Redesigning a minibinder for a DUF2202 domain-containing protein from Bacillota

Target sequence: MYRNLFQGAYPFDERQTTAEYGAKGALNATSLNLPQMLTYAIQDEYLAQARYRDVLNNFGYVRQFANIQQAELRHIQALLPLFQRYQVPVPADISETFVSTPASVKQAFAGAVQAEIDNISMYNKFLSYMLPKDVRMVFTNLRNASMNHLAAFERGLARDLHE

Starting binder sequence: EETASETPFTPEDLEFFYRALELASRDDDDGDDDDDGDGSPLSRSFARFLSFFMNYDDDDDDDDFRSLLAALNDEERAFWRRFEAYRDARLRQ

Co-folded model of the target and the binder:
Amino acid sequence: MYRNLFQGAYPFDERQTTAEYGAKGALNATSLNLPQMLTYAIQDEYLAQARYRDVLNNFGYVRQFANIQQAELRHIQALLPLFQRYQVPVPADISETFVSTPASVKQAFAGAVQAEIDNISMYNKFLSYMLPKDVRMVFTNLRNASMNHLAAFERGLARDLHE
Amino acid sequence: EETASETPFTPEDLEFFYRALELASRDDDDGDDDDDGDGSPLSRSFARFLSFFMNYDDDDDDDDFRSLLAALNDEERAFWRRFEAYRDARLRQ
Repeated sequence: MYRNLFQGAYPFDERQTTAEYGAKGALNATSLNLPQMLTYAIQDEYLAQARYRDVLNNFGYVRQFANIQQAELRHIQALLPLFQRYQVPVPADISETFVSTPASVKQAFAGAVQAEIDNISMYNKFLSYMLPKDVRMVFTNLRNASMNHLAAFERGLARDLHE
Repeated sequence: EETASETPFTPEDLEFFYRALELASRDDDDGDDDDDGDGSPLSRSFARFLSFFMNYDDDDDDDDFRSLLAALNDEERAFWRRFEAYRDARLRQ
């Protein structure tokens, strides 16, 4: 099997595979409607849950990841009634295809910090739109919860840095 | 073949959920004027549960969450069971 390097490298474009999923998809979008916002929201919660489960599977029990992975299941749960109410198909959870196992627990904490920042940024972008009251309430609560998750992961990262 | 997009929540379930979310959002500081006894069976207790549910972090004890869940009435628990069952069904897809 042979590559033609002159005709152009393989399109190594993370944007084509990850740029339309979860928070990255939402943040890259130039405009959003409600079905898109709901879809990106649940995809990012799927991704957070899968990422944190991957840490537990590969490094064993770490309290922050165990507790917050369970919280991400609750975030998924909170979004599902909106899909029914607005008649939006719930996307299948393919988030594992986007998870990369970190090299260490320290790197797991650093990755989780960035993931929660992206999640918060996504919800802040959605909240800049005119939203139905029920949608706004759910998005606000999930963003606030992710701010708590961010703080917990930041504390965990700081403790690893001392040791 | 079973469809994963069926509607597990009745319109009453959705009203119940969003009414509770609204109460959770308005719970500012009226402790003397509690509404838990005014004939709104799903108001304050479920709103507290949802507030905790939405804002849970790694420092919270799972026993606290389980205690709030155990304090729900039969109607609230029935809704919660359907809610969890639907989530679990979607995650298997």

Every structure and outcome described here is a model's prediction, and none comes from an experiment.

What happens with serine in place of Thr10 and leucine in place of Tyr18? The design is expected to be a stronger binder and becomes the parent sequence, on which later replacements are made. Loop position 10 has no lasting target contact either way. In helix 1, Tyr18 lay against the target's Leu82, Arg85 and Asp134 and hydrogen-bonded to Leu82's backbone, while leucine keeps only Asp134. The binder's Tyr86 gains hydrogen bonds to the target's Leu80 backbone and Gln84. A smaller side chain may let the binder settle differently, but neither replacement is tested alone.

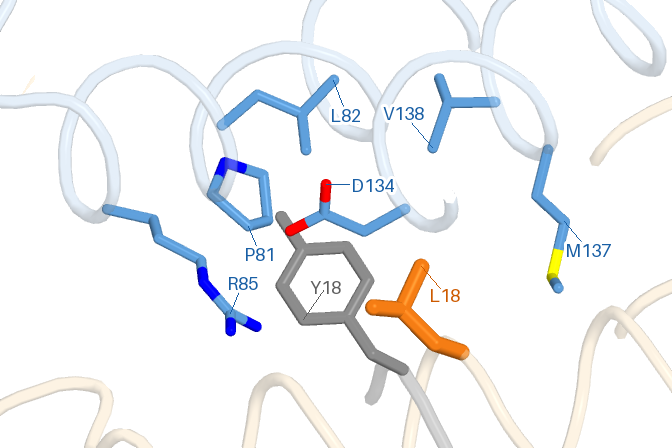
Leucine (new side chain, orange) in place of Tyr18 (old side chain, gray), with the target's Leu82, Arg85 and Asp134 in blue. Only one of the repeated predictions is pictured each time, with dashes for its possible hydrogen bonds; the text follows the consensus of the predictions, so the two can differ.

How does helix 1 respond to lysine in place of Leu14 and threonine in place of Leu21? A much weaker binder is expected, and both leucines stay. Leu14 rested on the target's Pro81 and Arg85, and Leu21 on its Met137, but the variant cannot be placed reliably. Lysine may be repelled by Arg85, or threonine may be too short to cover Met137.

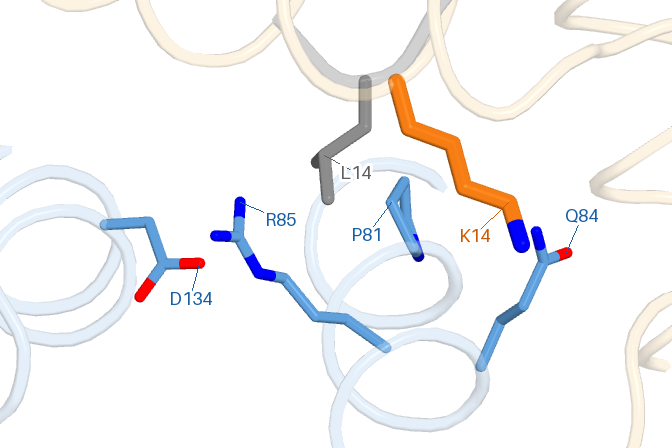
Lysine in place of Leu14, overlaid on the earlier pose near the target's Pro81 and Arg85.

What about tyrosine in place of Phe9 and arginine in place of Gln93, in the terminal loops? This variant is expected to bind much more weakly and is dropped. Tyrosine keeps phenylalanine's contact with the target's Pro81 and adds a backbone hydrogen bond to Gln84, while position 93 stays out of steady contact. The binder's Tyr86 loses its new hydrogen bonds, but the contacts do not clearly explain so large a decline.

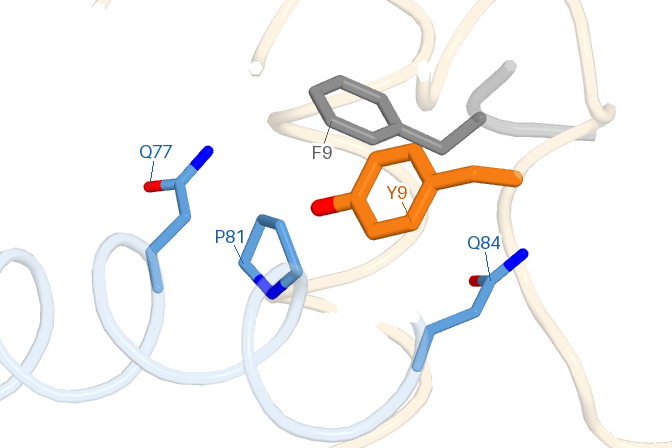
Tyrosine in place of Phe9, beside the target's Pro81 and Gln84.

Does it matter if valine stands in place of Met54 and glycine in place of Asp58? Predicted binding is about the same, so the parent sequence stays. In helix 2, valine keeps methionine's contact with the target's Asn141, loses Ala78 and gains a backbone hydrogen bond to His75. In the following loop, glycine gives up a salt bridge to the target's Arg155 and shifts a backbone hydrogen bond from Arg63 to Asn67. Gains and losses may cancel.

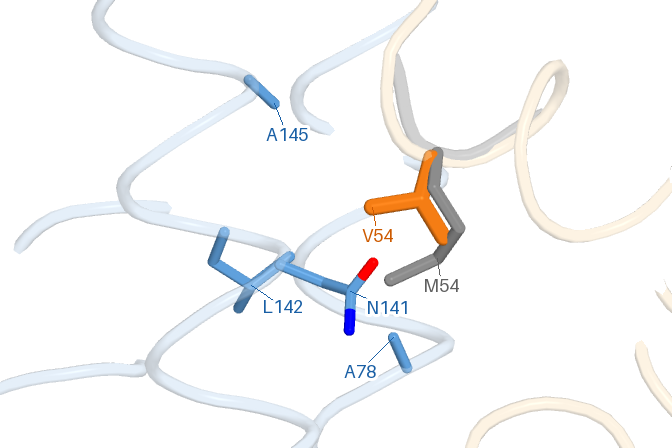
Valine in place of Met54, near the target's Ala78 and Asn141.

What does isoleucine in place of Glu22 do in helix 1? It is expected to make a weaker binder and is not kept. Both side chains only graze the target's Met137, so the added hydrophobic surface buys little, and Tyr86 again loses its hydrogen bonds. Glutamate may suit this edge because it favors a helix and tolerates water.

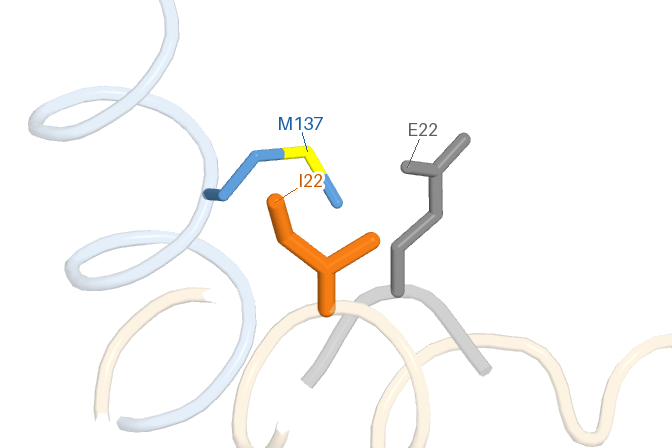
Isoleucine in place of Glu22, next to the target's Met137.

And valine in place of both Glu22 and Met54? The prediction is a much weaker binder, and the pair is discarded. With no dependable pose, the old contacts with the target's Met137, Ala78 and Asn141 cannot be followed. Val54 was tolerated in another pairing, so suspicion falls on Val22, which branches near the backbone as isoleucine does.

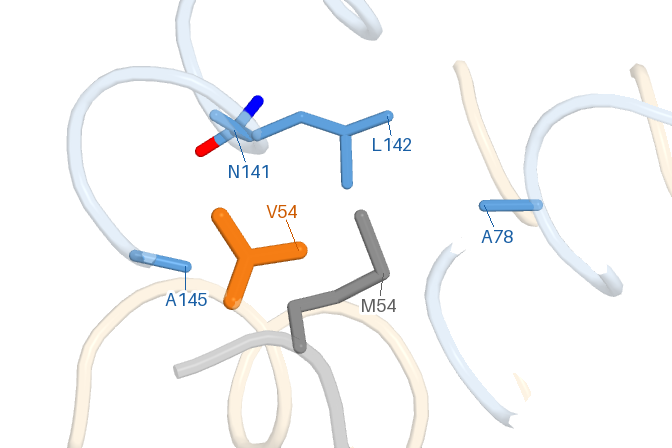
Valine in place of Met54, with the target's Ala78, Asn141 and Leu142.

What follows from serine in place of Glu15 and alanine in place of Tyr86? Binding is expected to be far weaker, so neither is adopted. Glu15 in helix 1 formed a salt bridge with the target's Arg85, and Tyr86 in helix 4 lay over its Leu80 and Pro81. The variant's position is uncertain, and losing either the charge or the ring could be responsible.

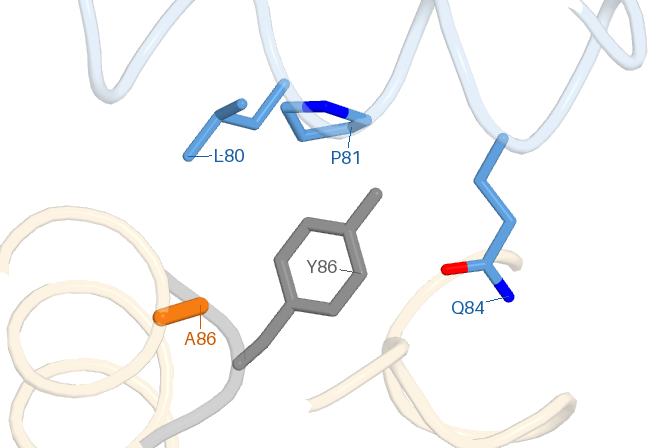
Alanine in place of Tyr86, by the target's Leu80, Pro81 and Gln84.

How about tyrosine in place of both Phe53 and Phe83? A far weaker binder is expected, and the phenylalanines remain. Phe53 in helix 2 met the target's Arg74, and Phe83 in helix 4 met its Gln77 and Pro81. No trustworthy complex emerges, perhaps because an added hydroxyl is crowded or buried without a hydrogen-bond partner.

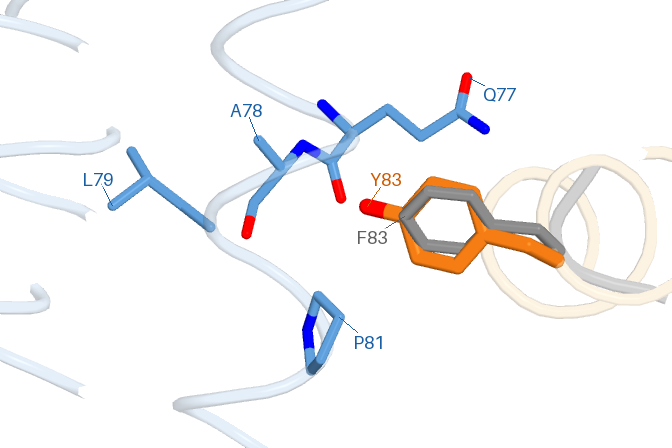
Tyrosine in place of Phe83, overlaid on the earlier pose near the target's Gln77 and Pro81.

What changes with glutamine in place of Arg90, in helix 4? The design is expected to bind about as well, and the parent sequence stands. Both side chains lean on the target's Leu80, suggesting that the positive charge is dispensable. New contacts from the binder's Ser25 to the target's Asn141, and from Asp58 to Gln64, bring no clear benefit.

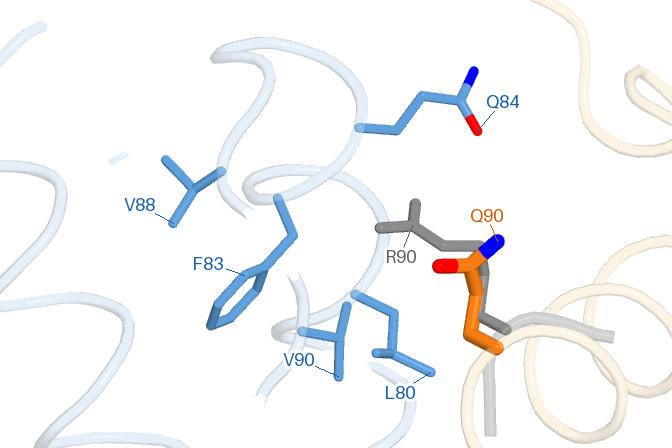
Glutamine in place of Arg90, near the target's Leu80 and Val90.

What comes of threonine in place of Met54 with alanine in place of Arg87? Again no real change in predicted binding results, and neither is kept. Threonine contacts the target's His75 and Asn141 much as valine did, and the binder's Phe53 takes over Ala78. In helix 4, alanine still touches the target's Gln77 but loses arginine's hydrogen bond to it and its reach to Leu80. Neither long side chain appears essential.

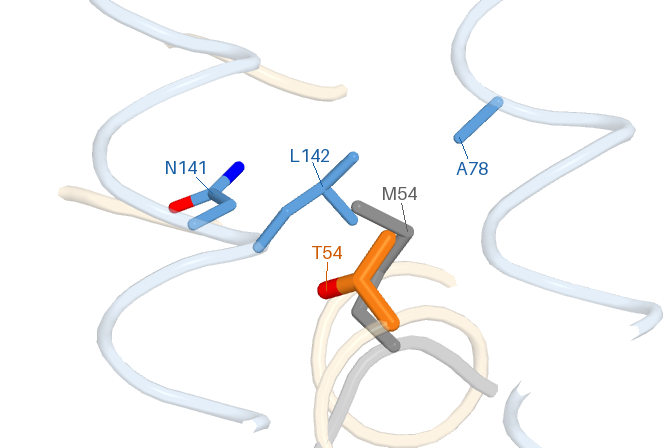
Threonine in place of Met54, near the target's Ala78 and Asn141.

How does the design fare with glutamine in place of Leu21 and asparagine in place of Met54? It is expected to be a much weaker binder, with no reliable pose, and is set aside. Leucine covered the target's Met137, and methionine its Ala78 and Asn141. Both rounds that make position 21 polar fare badly, hinting that it should be hydrophobic, although asparagine could also be at fault.

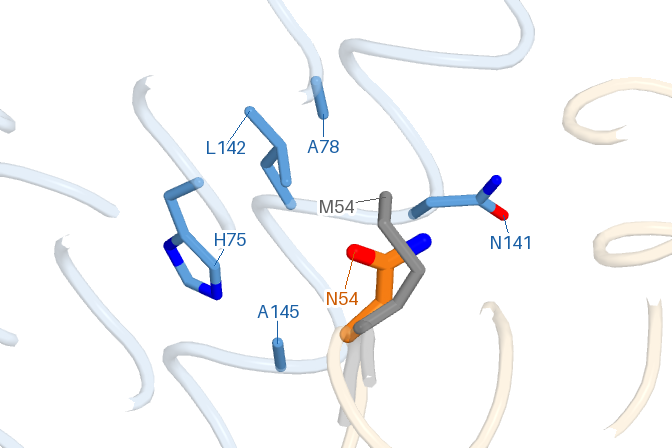
Asparagine in place of Met54, among the target's His75, Ala78 and Asn141.

What is the effect of threonine in place of Leu14? A much stronger binder is expected, and this becomes the parent sequence. Threonine keeps leucine's contacts with the target's Pro81 and Arg85 and adds a hydrogen bond to Gln84. A compact side chain with a methyl and a hydroxyl seems to suit this partly polar patch. The binder's Leu18 now reaches the target's Leu82, and Ser25 bonds to Asn141. Tyr86 loses its hydrogen bonds here too, so that loss alone is unlikely to explain the earlier declines.

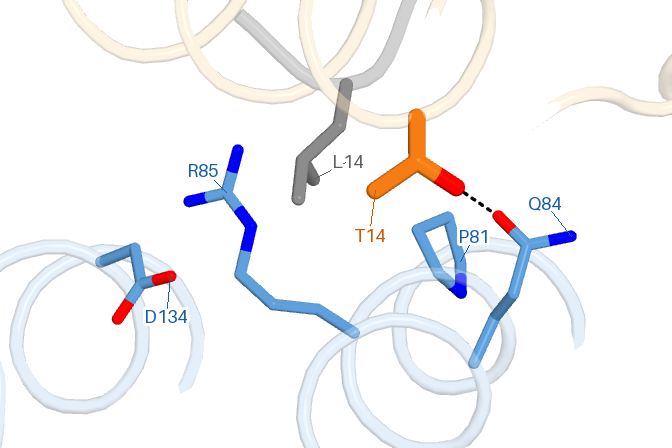
Threonine in place of Leu14, beside the target's Pro81, Gln84 and Arg85.

What does arginine in place of Tyr86 bring? The result is expected to be a far weaker binder, so tyrosine stays. The ring rested on the target's Leu80, whereas arginine merely brushes Leu80 and Gln77. The binder shifts, breaking hydrogen bonds from its Phe9 to the target's Gln84 and from Ser25 to Asn141. Together with the alanine variant, this suggests that the ring helps seat helix 4.

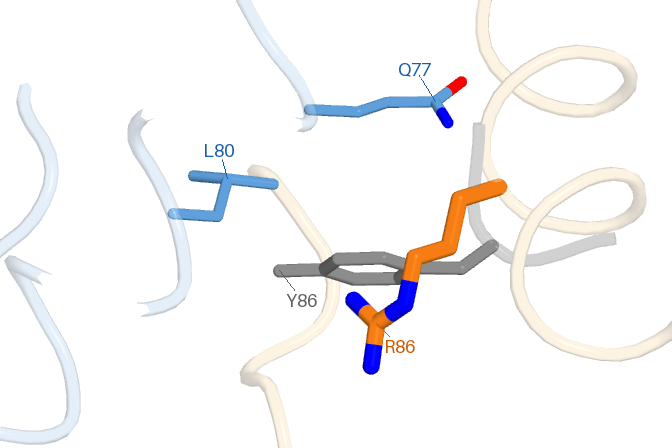
Arginine in place of Tyr86 near the target's Gln77 and Leu80, with the old binder overlaid on the new pose.

Does glutamate in place of Ala4 make a difference? Predicted binding is essentially unchanged, and it is not carried forward. Neither residue in this opening loop holds a contact with the target, so the charge probably just faces water.

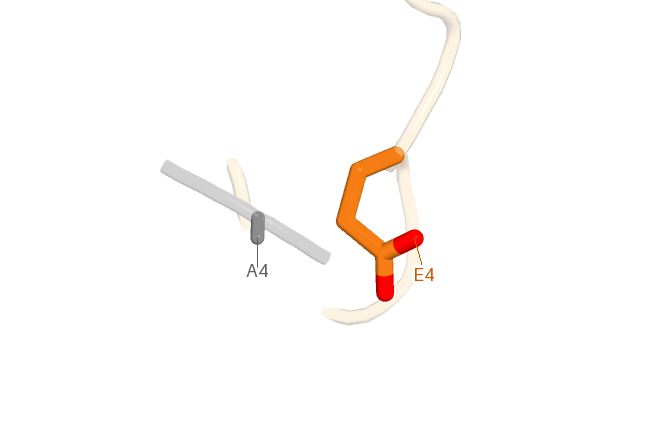
Glutamate in place of Ala4, with no target residue close enough to be drawn.

What happens with alanine in place of Tyr56 and glutamine in place of Arg90? The pair is expected to make a stronger binder and enters the parent sequence. Loop residue Tyr56 lay against the target's Asn67, Ala71 and Arg74, while alanine instead makes a backbone hydrogen bond to His149, and the binder's Asp58 reaches Ile68. Glutamine keeps the target's Leu80 but loses Val90. Since glutamine alone changed little earlier, alanine is the likelier cause, perhaps by letting the loop sit closer.

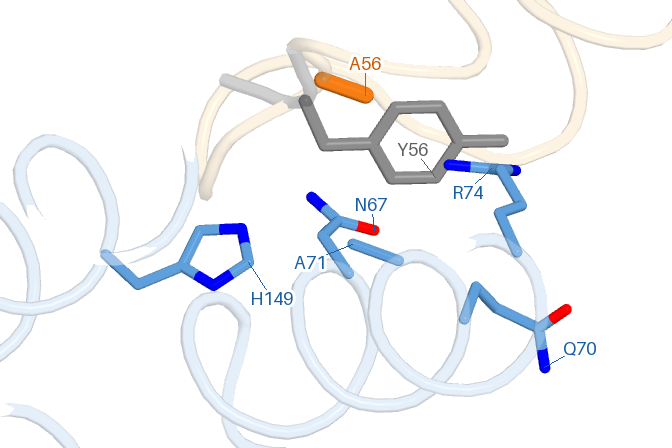
Alanine in place of Tyr56, near the target's Asn67, Ala71, Arg74 and His149.

What about alanine in place of Asp61, in the same loop? A weaker binder is expected, and aspartate is retained. It only skimmed the target's Asn67, and alanine has no steady contact. So small a loss explains little, though the charge may help near the target's arginines.

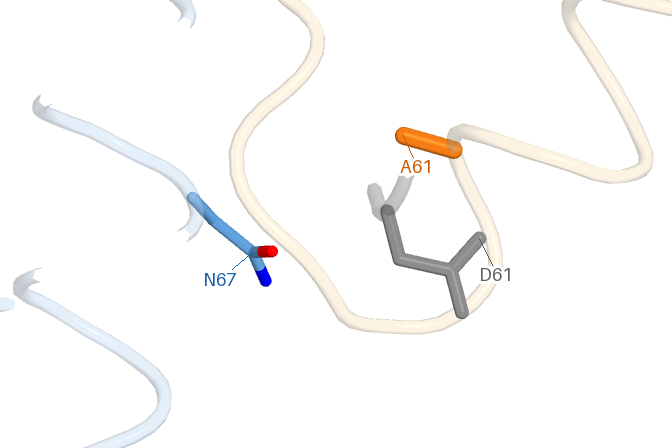
Alanine in place of Asp61, near the target's Asn67.

How do glycine in place of Asp58 and isoleucine in place of Leu91 turn out? The variant is expected to bind more weakly and is not kept. Asp58 now bridges to the target's Arg63 and Arg155 and touches Gln64, Ile68 and Ala152, whereas glycine retains only a backbone hydrogen bond to Asn67. In helix 4, isoleucine meets the target's Ile76, which leucine scarcely reached. Glycine may cost more than before because Asp58 has become better anchored, though the two replacements are not separated.

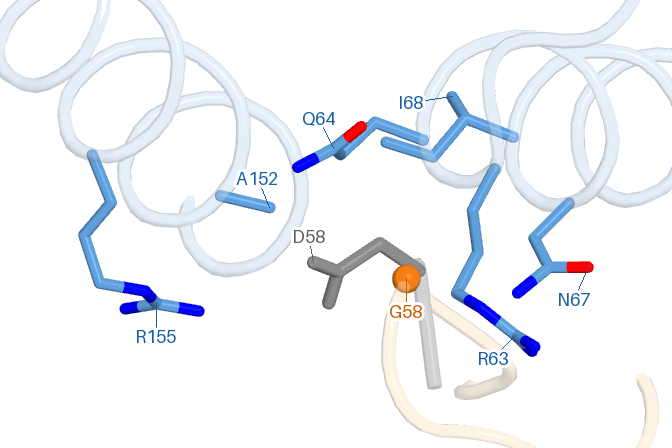
Glycine in place of Asp58, with the target's Arg63, Asn67 and Arg155.

The best design carries Ser10, Thr14, Leu18, Ala56 and Gln90, and is expected to be a much stronger binder than the start, with a confidently modelled interface.

Final binder sequence: EETASETPFSPEDTEFFLRALELASRDDDDGDDDDDGDGSPLSRSFARFLSFFMNADDDDDDDDFRSLLAALNDEERAFWRRFEAYRDAQLRQ

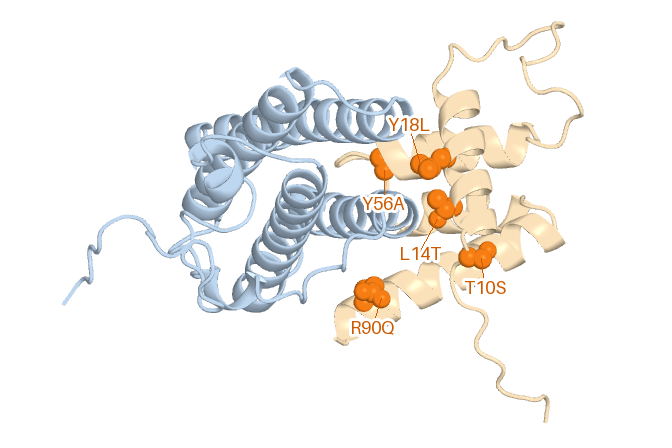
The whole final complex, with the target pale blue, the binder pale orange and the side chains that differ from the start as orange spheres.

For this target, the predictions favor a binder that covers the helical stretch from Arg74 to Arg85 with rings: Phe9, Phe17, Phe53, Phe83 and especially Tyr86, over the target's Leu80. The clearest gain is a small hydrogen-bonding side chain, Thr14, beside the target's Pro81 and Gln84. With less certainty, they favor leucines at binder positions 18 and 21 against the target's Leu82 and Met137, a small residue at 56, and acidic residues at 15 and 58 facing the target's Arg85, Arg63 and Arg155. Binder positions 4, 54, 87 and 90 allow some variation. The predictions argue against arginine at 86, isoleucine or valine at 22 and alanine at 61, and, on the evidence of paired replacements only, against polar residues at 21 and hydroxyls added to the interface phenylalanines.